Scientist: Let's set out the two chains first. The target is a GYD domain-containing protein from a Chloroflexota bacterium, and the binder is a 70-residue minibinder.
Target sequence: MAYFLIQATYKPESWANQIEDPRSVEDRIRPAIQALGGRLDSAYYAFGEADVVAIAEFPSNDSAGAFSVMVTAAGAVKSVKTTPLMTVNEGMEMMKKAGKSAGKYKAPLSAQKVTSG
Starting binder sequence: SREEYVKSLVRDQKVAFDFLLEEYGDAKILENAYELIKEEFENKGLTDSEHYKELMAYMEKTIEEVKASQ

Predicted structure:
Amino acid sequence: MAYFLIQATYKPESWANQIEDPRSVEDRIRPAIQALGGRLDSAYYAFGEADVVAIAEFPSNDSAGAFSVMVTAAGAVKSVKTTPLMTVNEGMEMMKKAGKSAGKYKAPLSAQKVTSG
Amino acid sequence: SREEYVKSLVRDQKVAFDFLLEEYGDAKILENAYELIKEEFENKGLTDSEHYKELMAYMEKTIEEVKASQ
């Protein structure tokens, strides 16, 4: 399971339809996410480039991509962007690995070769 | 394996298509999904798989049935 940031922008006609018949965006998307083996974490309306911002877990990038197919094909959104996320702990582990590999060759002597026994 | 990956991708995309069929039952929506799914398999170079071909045939038949009922 991995986390994804999902950002969608509605077409103008979709806004008009939603104003006339308002429903929870969570209730609209949770079943679709669950069908793909995912879990909806949170969803928000936003007042920037994106109209809806959601965080969801999916088993894979391809499961998240299939959700994007679902949303795009339905025709209500102008665009959808899906960004794979890294948890803070995963980011820390990545930085620790990078530090061990990149930041510790203090000498041109190739320190790892000194221990060639 | 490549085959196991294709089977998994087909499964995910069939779930997406079937969800749209259940929720909307609309030929245009299903055609949109068909084209997006086809494009993804083409971009990944996976169109030679029997699993892909079966999925495409399934979607084509389903879309025709929906059109006949509209």
């Amino acid at each position: 399971m991995a986390y994804f940031l999902i950002q969608a922008t509605y077409k103008p006609e979709s806004w008009a339809n939603q104003i006339e018949d308002p429903r929870s965006v969570e209730d609209r998307i949770r079943p679709a996410i669950q069908a793909l083996g995912g879990r909806l974490d949170s969803a928000y309306y936003a007042f920037g480039e994106a109209d809806v911002v959601a965080i969801a877990e999916f088993p894979s990038n391809d499961s998240a991509g299939a959700f994007s197919v679902m949303v795009t094909a339905a025709g209500a959104v102008k665009s959808v962007k899906t960004t794979p996320l890294m948890t803070v702990n995963e980011g820390m582990e990545m930085m620790k690995k990078a530090g061990k590999s990149a930041g510790k060759y203090k000498a041109p002597l190739s320190a790892q070769k000194v221990t060639s026994g | 394996s490549r085959e196991e990956y294709v089977k998994s991708l087909v499964r995910d995309q069939k779930v997406a298509f079937d969800f749209l069929l259940e929720e909307y039952g609309d030929a245009k929506i299903l055609e949109n999904a068909y084209e997006l799914i086809k494009e993804e398999f083409e971009n990944k170079g996976l169109t030679d798989s029997e699993h892909y071909k079966e999925l495409m045939a399934y979607m084509e038949k389903t879309i025709e049935e929906v059109k006949a009922s509209q």

Scientist: Where does the binder sit?

Colleague: On a mostly nonpolar helical surface of the target: P31, A32, A35 and L36 on one side, then A66, V69, M70, T72, A73 and A74, with D62 and S63 as a polar edge. The binder covers it with two helices. From helix 1, F19 reaches P31, A32, A35 and M70, V15 covers A35 and L36, and A16 lies against A66 and M70. From helix 2, the binder's own L36 touches V69, T72 and A73. At the edge, binder Y5 hydrogen-bonds to D62 and K44 forms a salt bridge with it, while binder E40 brings a like charge close.

Scientist: How far can we trust this?

Colleague: The structures and the rankings alike come from a prediction model; no assay has measured binding.

Scientist: The first variant changes two helix 1 leucines: L to M at position 9, which lies against target D62, and L to M at position 20, which touches target M70. How does it do?

Colleague: It is a poorer predicted binder than the starting design, which stays the working design. M20 keeps M70 and adds A73, but M9 has no lasting contact with the target. Losing the touch on D62 may contribute, though the two changes can't be separated.

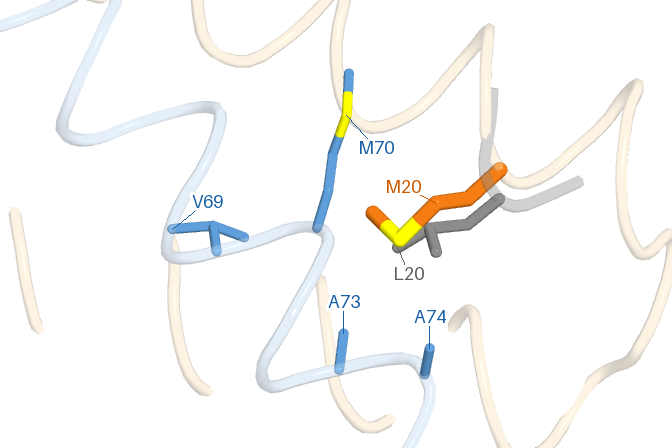
Close-up of L to M at binder position 20, old side chain gray and new one orange, with target residues V69, M70, A73 and A74 in blue. In every panel, a dashed line is a polar contact in that particular model; a bond that most other predictions lack is treated as absent in the text.

Scientist: Take position 20 alone, then: L to Y, where the leucine touches target M70.

Colleague: Predicted affinity is much lower, so the leucine stays. The model finds no placement for the complex that it trusts, so there are no new contacts to read. A likely reason is size: tyrosine is bulkier than leucine and carries a polar hydroxyl.

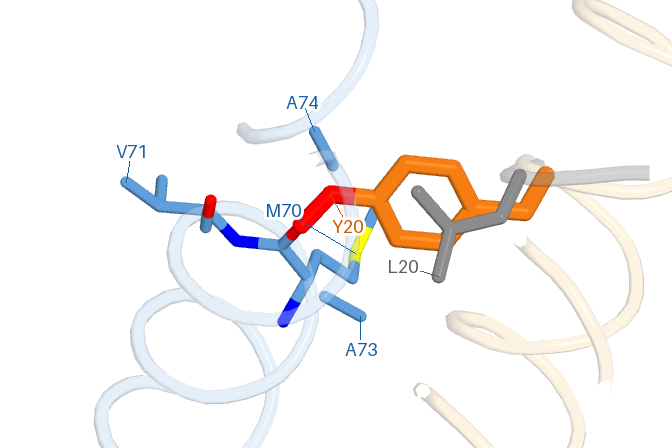
Close-up of L to Y at binder position 20, with target residues M70, V71, A73 and A74.

Scientist: Now helix 2. Binder L36 covers target V69, T72 and A73. What does L to D at position 36 do?

Colleague: It is expected to hurt badly, and the working design is unchanged. Again the model offers no dependable pose. Aspartate puts a negative charge where the leucine met mainly nonpolar side chains, which probably costs the contact.

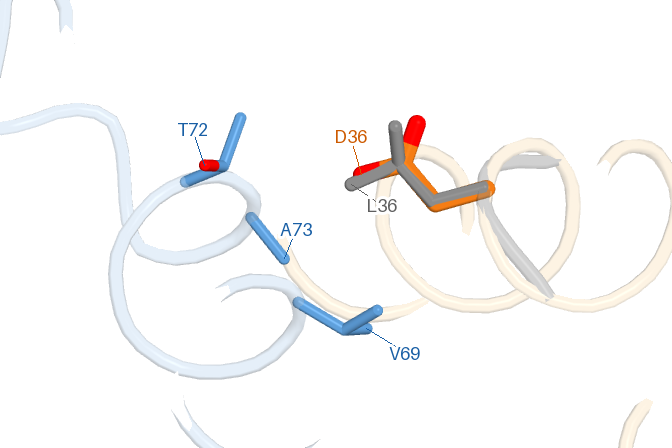
Close-up of L to D at binder position 36, laid onto the earlier design's pose, with target residues V69, T72 and A73.

Scientist: And L to Y at the same position, which keeps a large side chain against V69, T72 and A73?

Colleague: This variant also underperforms in silico by a wide margin, and L36 is kept. Y36 still reaches T72 and A73 but no longer V69. The larger, partly polar ring seems to suit this spot less well than leucine.

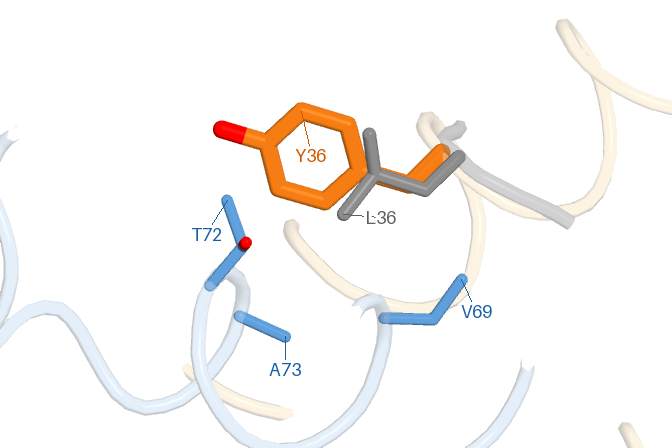
Close-up of L to Y at binder position 36, with target residues V69, T72 and A73.

Scientist: Back to position 20, with a smaller side chain: L to V, where the leucine touches M70.

Colleague: Predicted affinity is about the same, and the change isn't carried forward. V20 still covers M70, and neighboring binder I29 picks up A73. Valine is also nonpolar, which may be why it is tolerated.

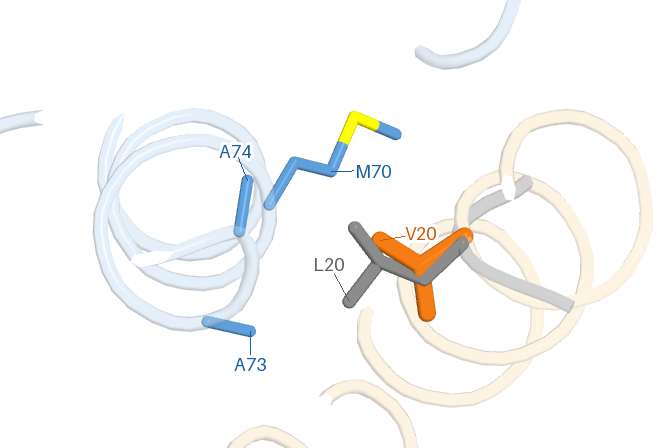
Close-up of L to V at binder position 20, with target residues M70, A73 and A74.

Scientist: Position 33 on helix 2 is an alanine with only slight contact to target V69 and A73. Could A to Y at position 33 fill more space?

Colleague: It is a far poorer predicted binder, so the alanine remains. No reliable pose comes out. The alanine is already close to the target, so a side chain as big as tyrosine probably doesn't fit between the two surfaces.

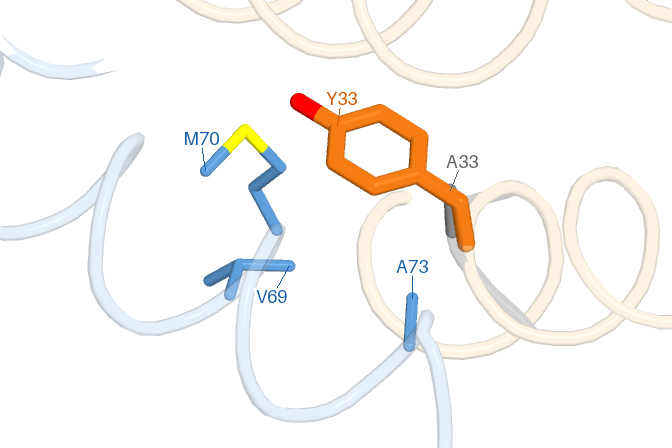
Close-up of A to Y at binder position 33, with target residues V69, M70 and A73.

Scientist: What about a charge at position 20, L to E, in place of the leucine on M70?

Colleague: That is expected to reduce affinity severely, and the working design stands. The model can't place this complex with confidence either. Glutamate's negative charge is a poor match for a nonpolar neighbor like M70.

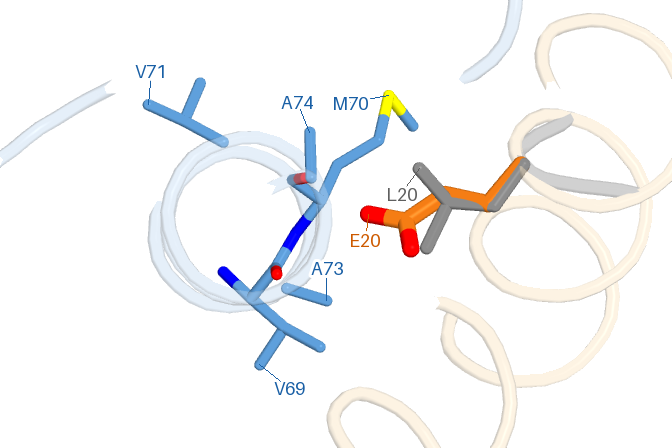
Close-up of L to E at binder position 20, laid onto the earlier design's pose, with target residues V69, M70, V71, A73 and A74.

Scientist: The next variant is E to Q at position 31, on helix 2. What does that glutamate touch?

Colleague: Nothing on the target with any consistency. Even so, the variant is a better predicted binder, and Q31 enters the working design. The glutamine makes no steady contact either, so the interface doesn't explain the gain. All we can say is that the change removes a negative charge.

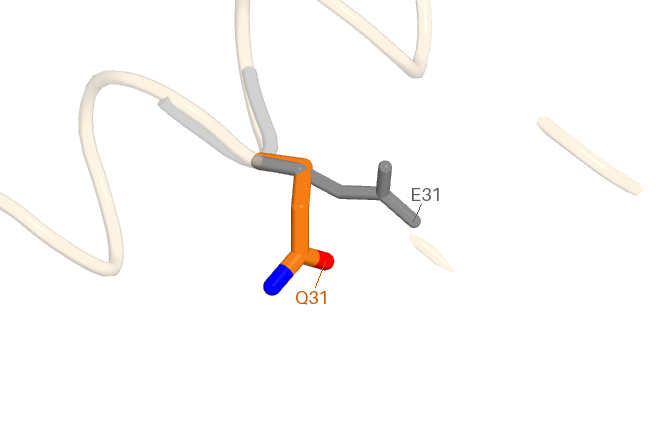
Close-up of E to Q at binder position 31, where no target residue is close enough to be drawn.

Scientist: From that new working design, two changes on helix 1: D to T at position 12 and Q to M at position 13. D12 hydrogen-bonds through its side chain to the backbone of target S63, and Q13 lies against A66.

Colleague: Together they outperform the working design in silico, and both are carried forward. T12 gives up the hydrogen bond and only grazes target L36, D62, S63 and A66. M13 stays on A66, and binder I29 gains A73. Plausibly, methionine suits nonpolar A66 better than glutamine does, and losing an acid near D62 eases repulsion, but nothing here separates the two.

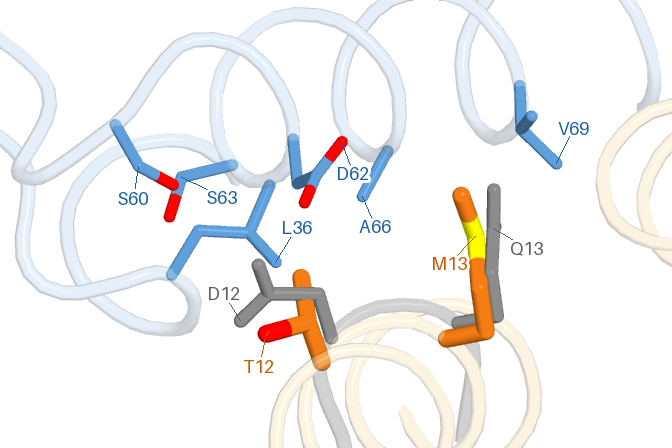
Close-up of D to T at binder position 12 and Q to M at position 13, with target residues L36, S60, D62, S63, A66 and V69.

Scientist: Position 37 on helix 2 has an isoleucine against target V69. Does I to V matter there?

Colleague: Hardly: the prediction comes out level with the working design, which keeps I37. V37 has only a light touch on V69. Both side chains are nonpolar and differ little in size, which fits such a small effect.

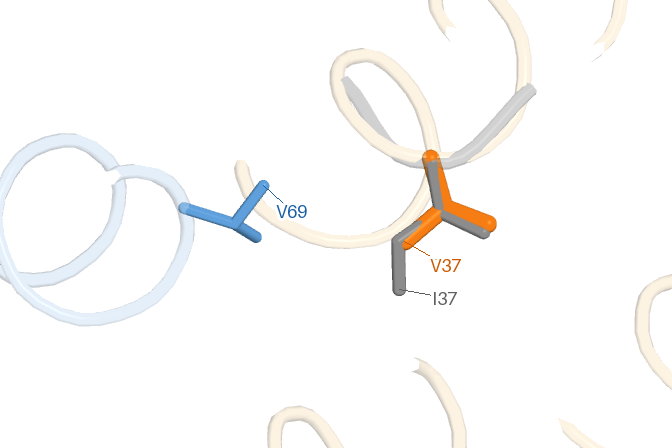
Close-up of I to V at binder position 37, with target residue V69.

Scientist: Two larger aromatics next: V to W at position 15, where the valine covers target A35 and L36, and N to Y at position 32, where the asparagine's side chain hydrogen-bonds to the backbone of A73.

Colleague: The pair is predicted to bind far less well, and neither change is kept. With no pose the model stands behind, new contacts can't be described. Both side chains grow a lot, so crowding is a reasonable suspicion, but the variant doesn't show which change does the harm.

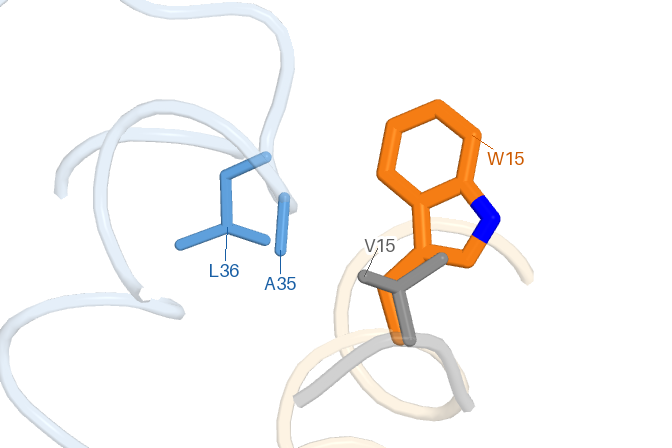
Close-up of V to W at binder position 15, with target residues A35 and L36.

Scientist: F19 is the broad contact on P31, A32, A35 and M70. What if it goes F to W, along with G to N at position 25, in the loop and without steady target contact?

Colleague: Predicted affinity barely moves, so the working design keeps F19 and G25. W19 holds A32 and M70 but lets go of P31 and A35, while N25 touches nothing steadily. Tryptophan is also large and aromatic, which may make up for the lost contacts.

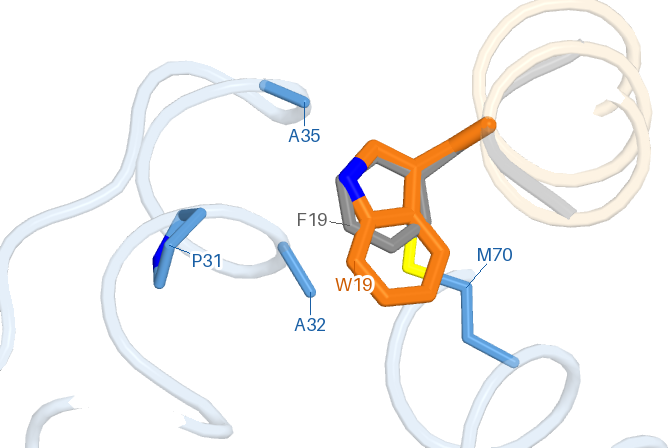
Close-up of F to W at binder position 19, with target residues P31, A32, A35 and M70.

Scientist: I29 now touches both A73 and A74. Try I to V at position 29.

Colleague: No real difference is predicted, and I29 stays. V29 keeps A74 and drops A73. A slightly smaller nonpolar side chain appears to be enough here.

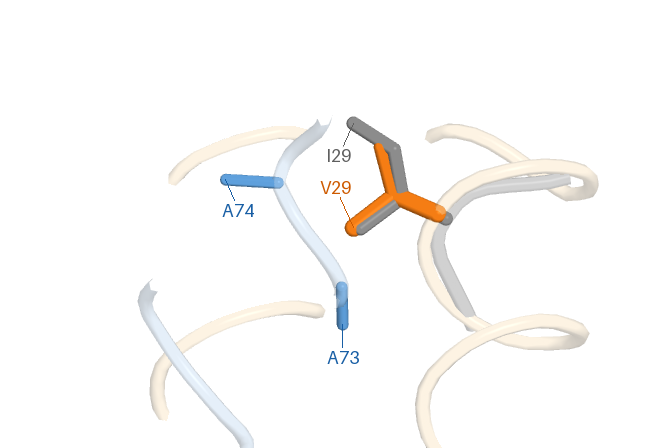
Close-up of I to V at binder position 29, with target residues A73 and A74.

Scientist: Next, F to N at position 19, on P31, A32, A35 and M70, together with I to F at position 29, on A73 and A74.

Colleague: This variant is a much poorer predicted binder, and the working design holds. N19 keeps only M70, whereas F29 still covers A73 and A74. The lost contacts are all at position 19, where a small polar side chain replaces a large aromatic one. That makes N19 the likelier culprit, though the pair isn't split.

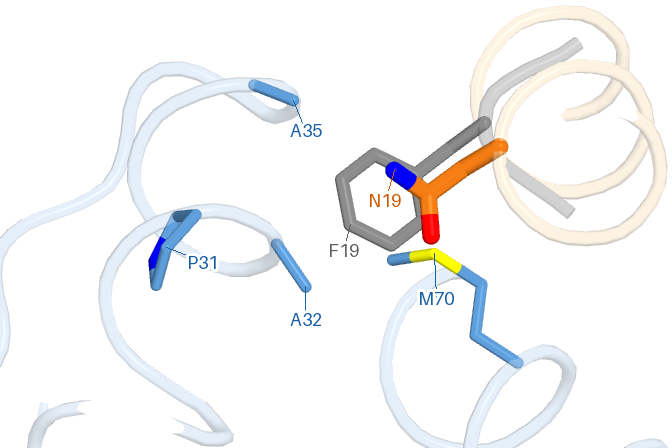
Close-up of F to N at binder position 19, with target residues P31, A32, A35 and M70.

Scientist: Near the end of the chain, S to A at position 69. Does that serine meet the target?

Colleague: Not in any steady way, and predicted affinity is essentially unchanged. S69 stays. The alanine has no steady contact either, which fits a position away from the interface.

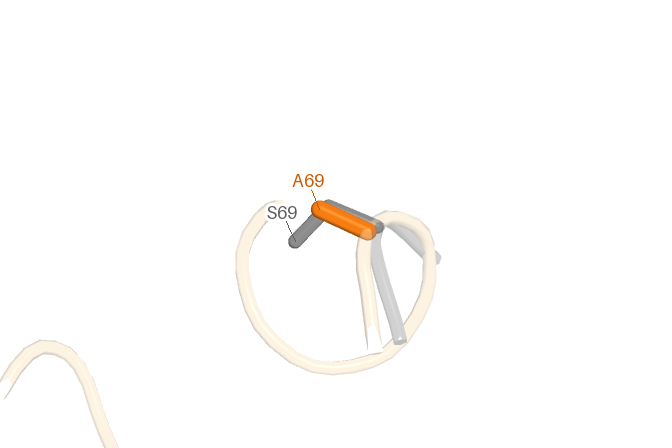
Close-up of S to A at binder position 69, where no target residue is close enough to be drawn.

Scientist: Now M to W at position 13, where the methionine sits on A66, with K to H at position 44, where the lysine makes the salt bridge to D62.

Colleague: The combination is expected to hurt, so M13 and K44 remain. W13 covers A66 and adds V69, but binder A16 loses A66 and M70, I29 loses A73, and H44 makes no steady contact. Losing the salt bridge is one plausible cause and the bulk of tryptophan another; the variant can't choose between them.

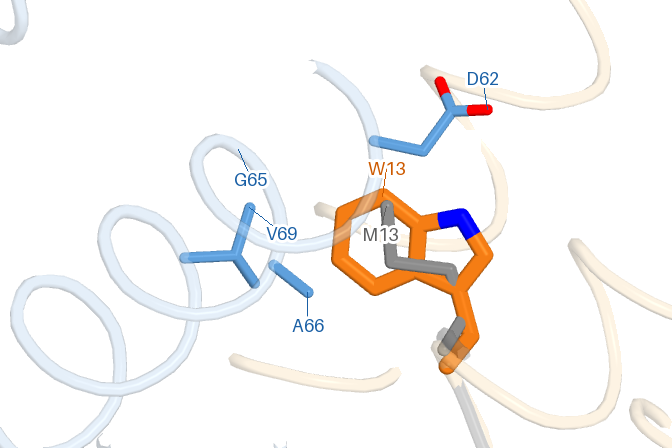
Close-up of M to W at binder position 13, with target residues D62, G65, A66 and V69.

Scientist: Two changes around A74: Y to T at position 24, whose tyrosine touches A74, and I to L at position 29, whose isoleucine touches A73 and A74.

Colleague: Taken together they make a poorer predicted binder, and the working design is kept. T24 has no steady contact, L29 holds only A74, and binder L20 moves its contact from M70 to A74. The smaller threonine leaves less surface against A74, which may matter, but the two changes are not tested apart.

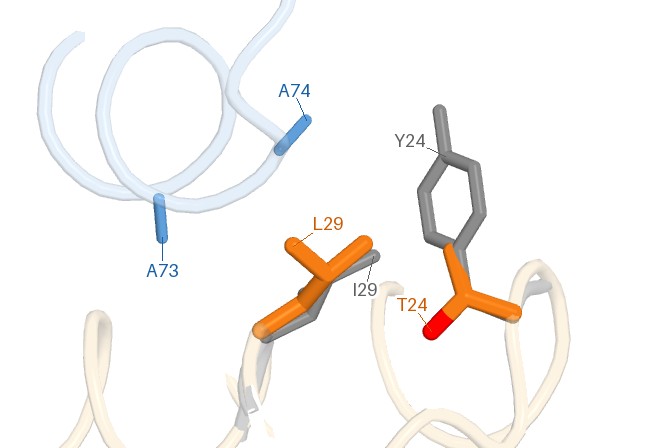
Close-up of Y to T at binder position 24 and I to L at position 29, with target residues A73 and A74.

Scientist: How much does N32's hydrogen bond to the backbone of A73 count? The variant is N to S at position 32.

Colleague: Little, by this prediction: the variant ranks level with the working design, which keeps N32. S32 still touches A73 but without the hydrogen bond. The small serine seems to fit, and the bond looks dispensable.

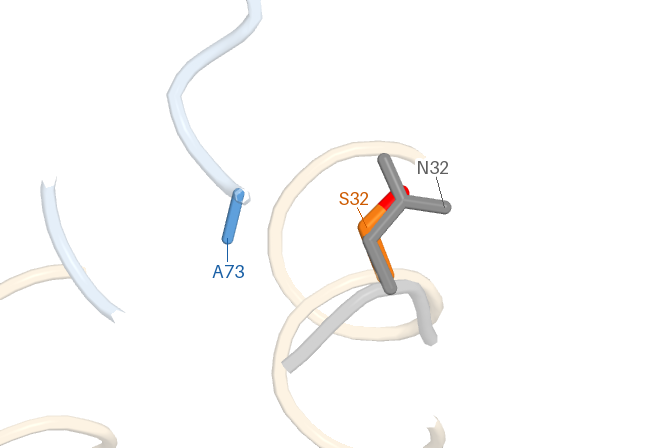
Close-up of N to S at binder position 32, with target residue A73.

Scientist: And M to E at position 13, on A66, with I to H at position 29, on A73 and A74?

Colleague: Predicted affinity falls steeply, and neither change is adopted. E13 only skims A66 and V69. H29 touches A74 and hydrogen-bonds to its backbone, yet that doesn't rescue the variant. Both changes put polar side chains on a nonpolar surface, a likely problem, with the blame unassigned.

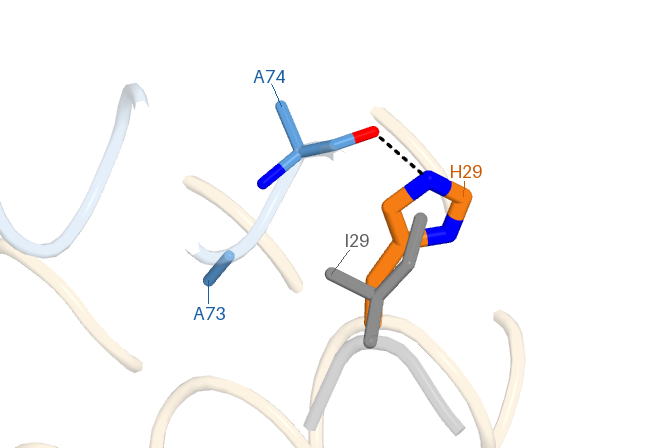
Close-up of I to H at binder position 29, with target residues A73 and A74.

Scientist: So which design stands at the end?

Colleague: The starting design plus three changes: D to T at position 12, Q to M at position 13 and E to Q at position 31. It is a far better predicted binder than the start, and the model is confident of its interface.
Final binder sequence: SREEYVKSLVRTMKVAFDFLLEEYGDAKILQNAYELIKEEFENKGLTDSEHYKELMAYMEKTIEEVKASQ

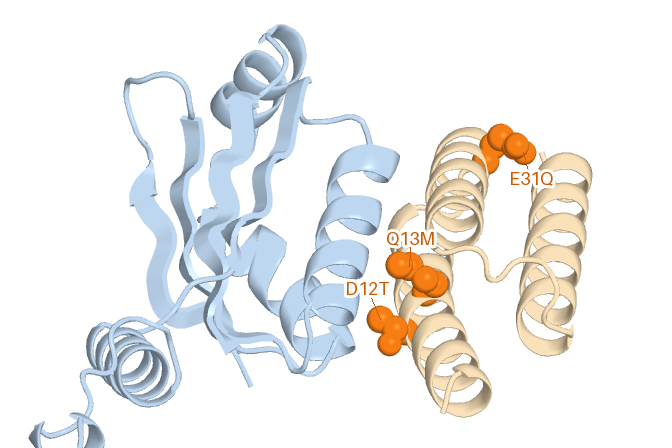
The whole final complex, target pale blue and binder pale orange, with the side chains that differ from the start as orange spheres.

Scientist: What does this target want from a binder, then?

Colleague: The predictions favor nonpolar side chains of the right size over the alanine-rich surface. Binder position 36 wants leucine over V69, T72 and A73; both aspartate and tyrosine do badly there. Position 20, on M70, accepts leucine or valine, but not tyrosine or glutamate. Position 19 favors a large aromatic, phenylalanine or tryptophan, across A32 and M70. Positions 29 and 37 accept isoleucine or valine.

Scientist: And the tighter or more polar spots?

Colleague: Keep position 33 small, since tyrosine there is predicted to be very damaging. Position 32 takes asparagine or serine against A73. At position 13, methionine over A66 belongs to a favorable pair, but its own share is unknown. Near D62, keeping K44's positive charge and avoiding extra acids makes sense, though no variant tests either alone. Above all, avoid putting charge into the nonpolar center, and don't assume that a bigger side chain or one more hydrogen bond will help.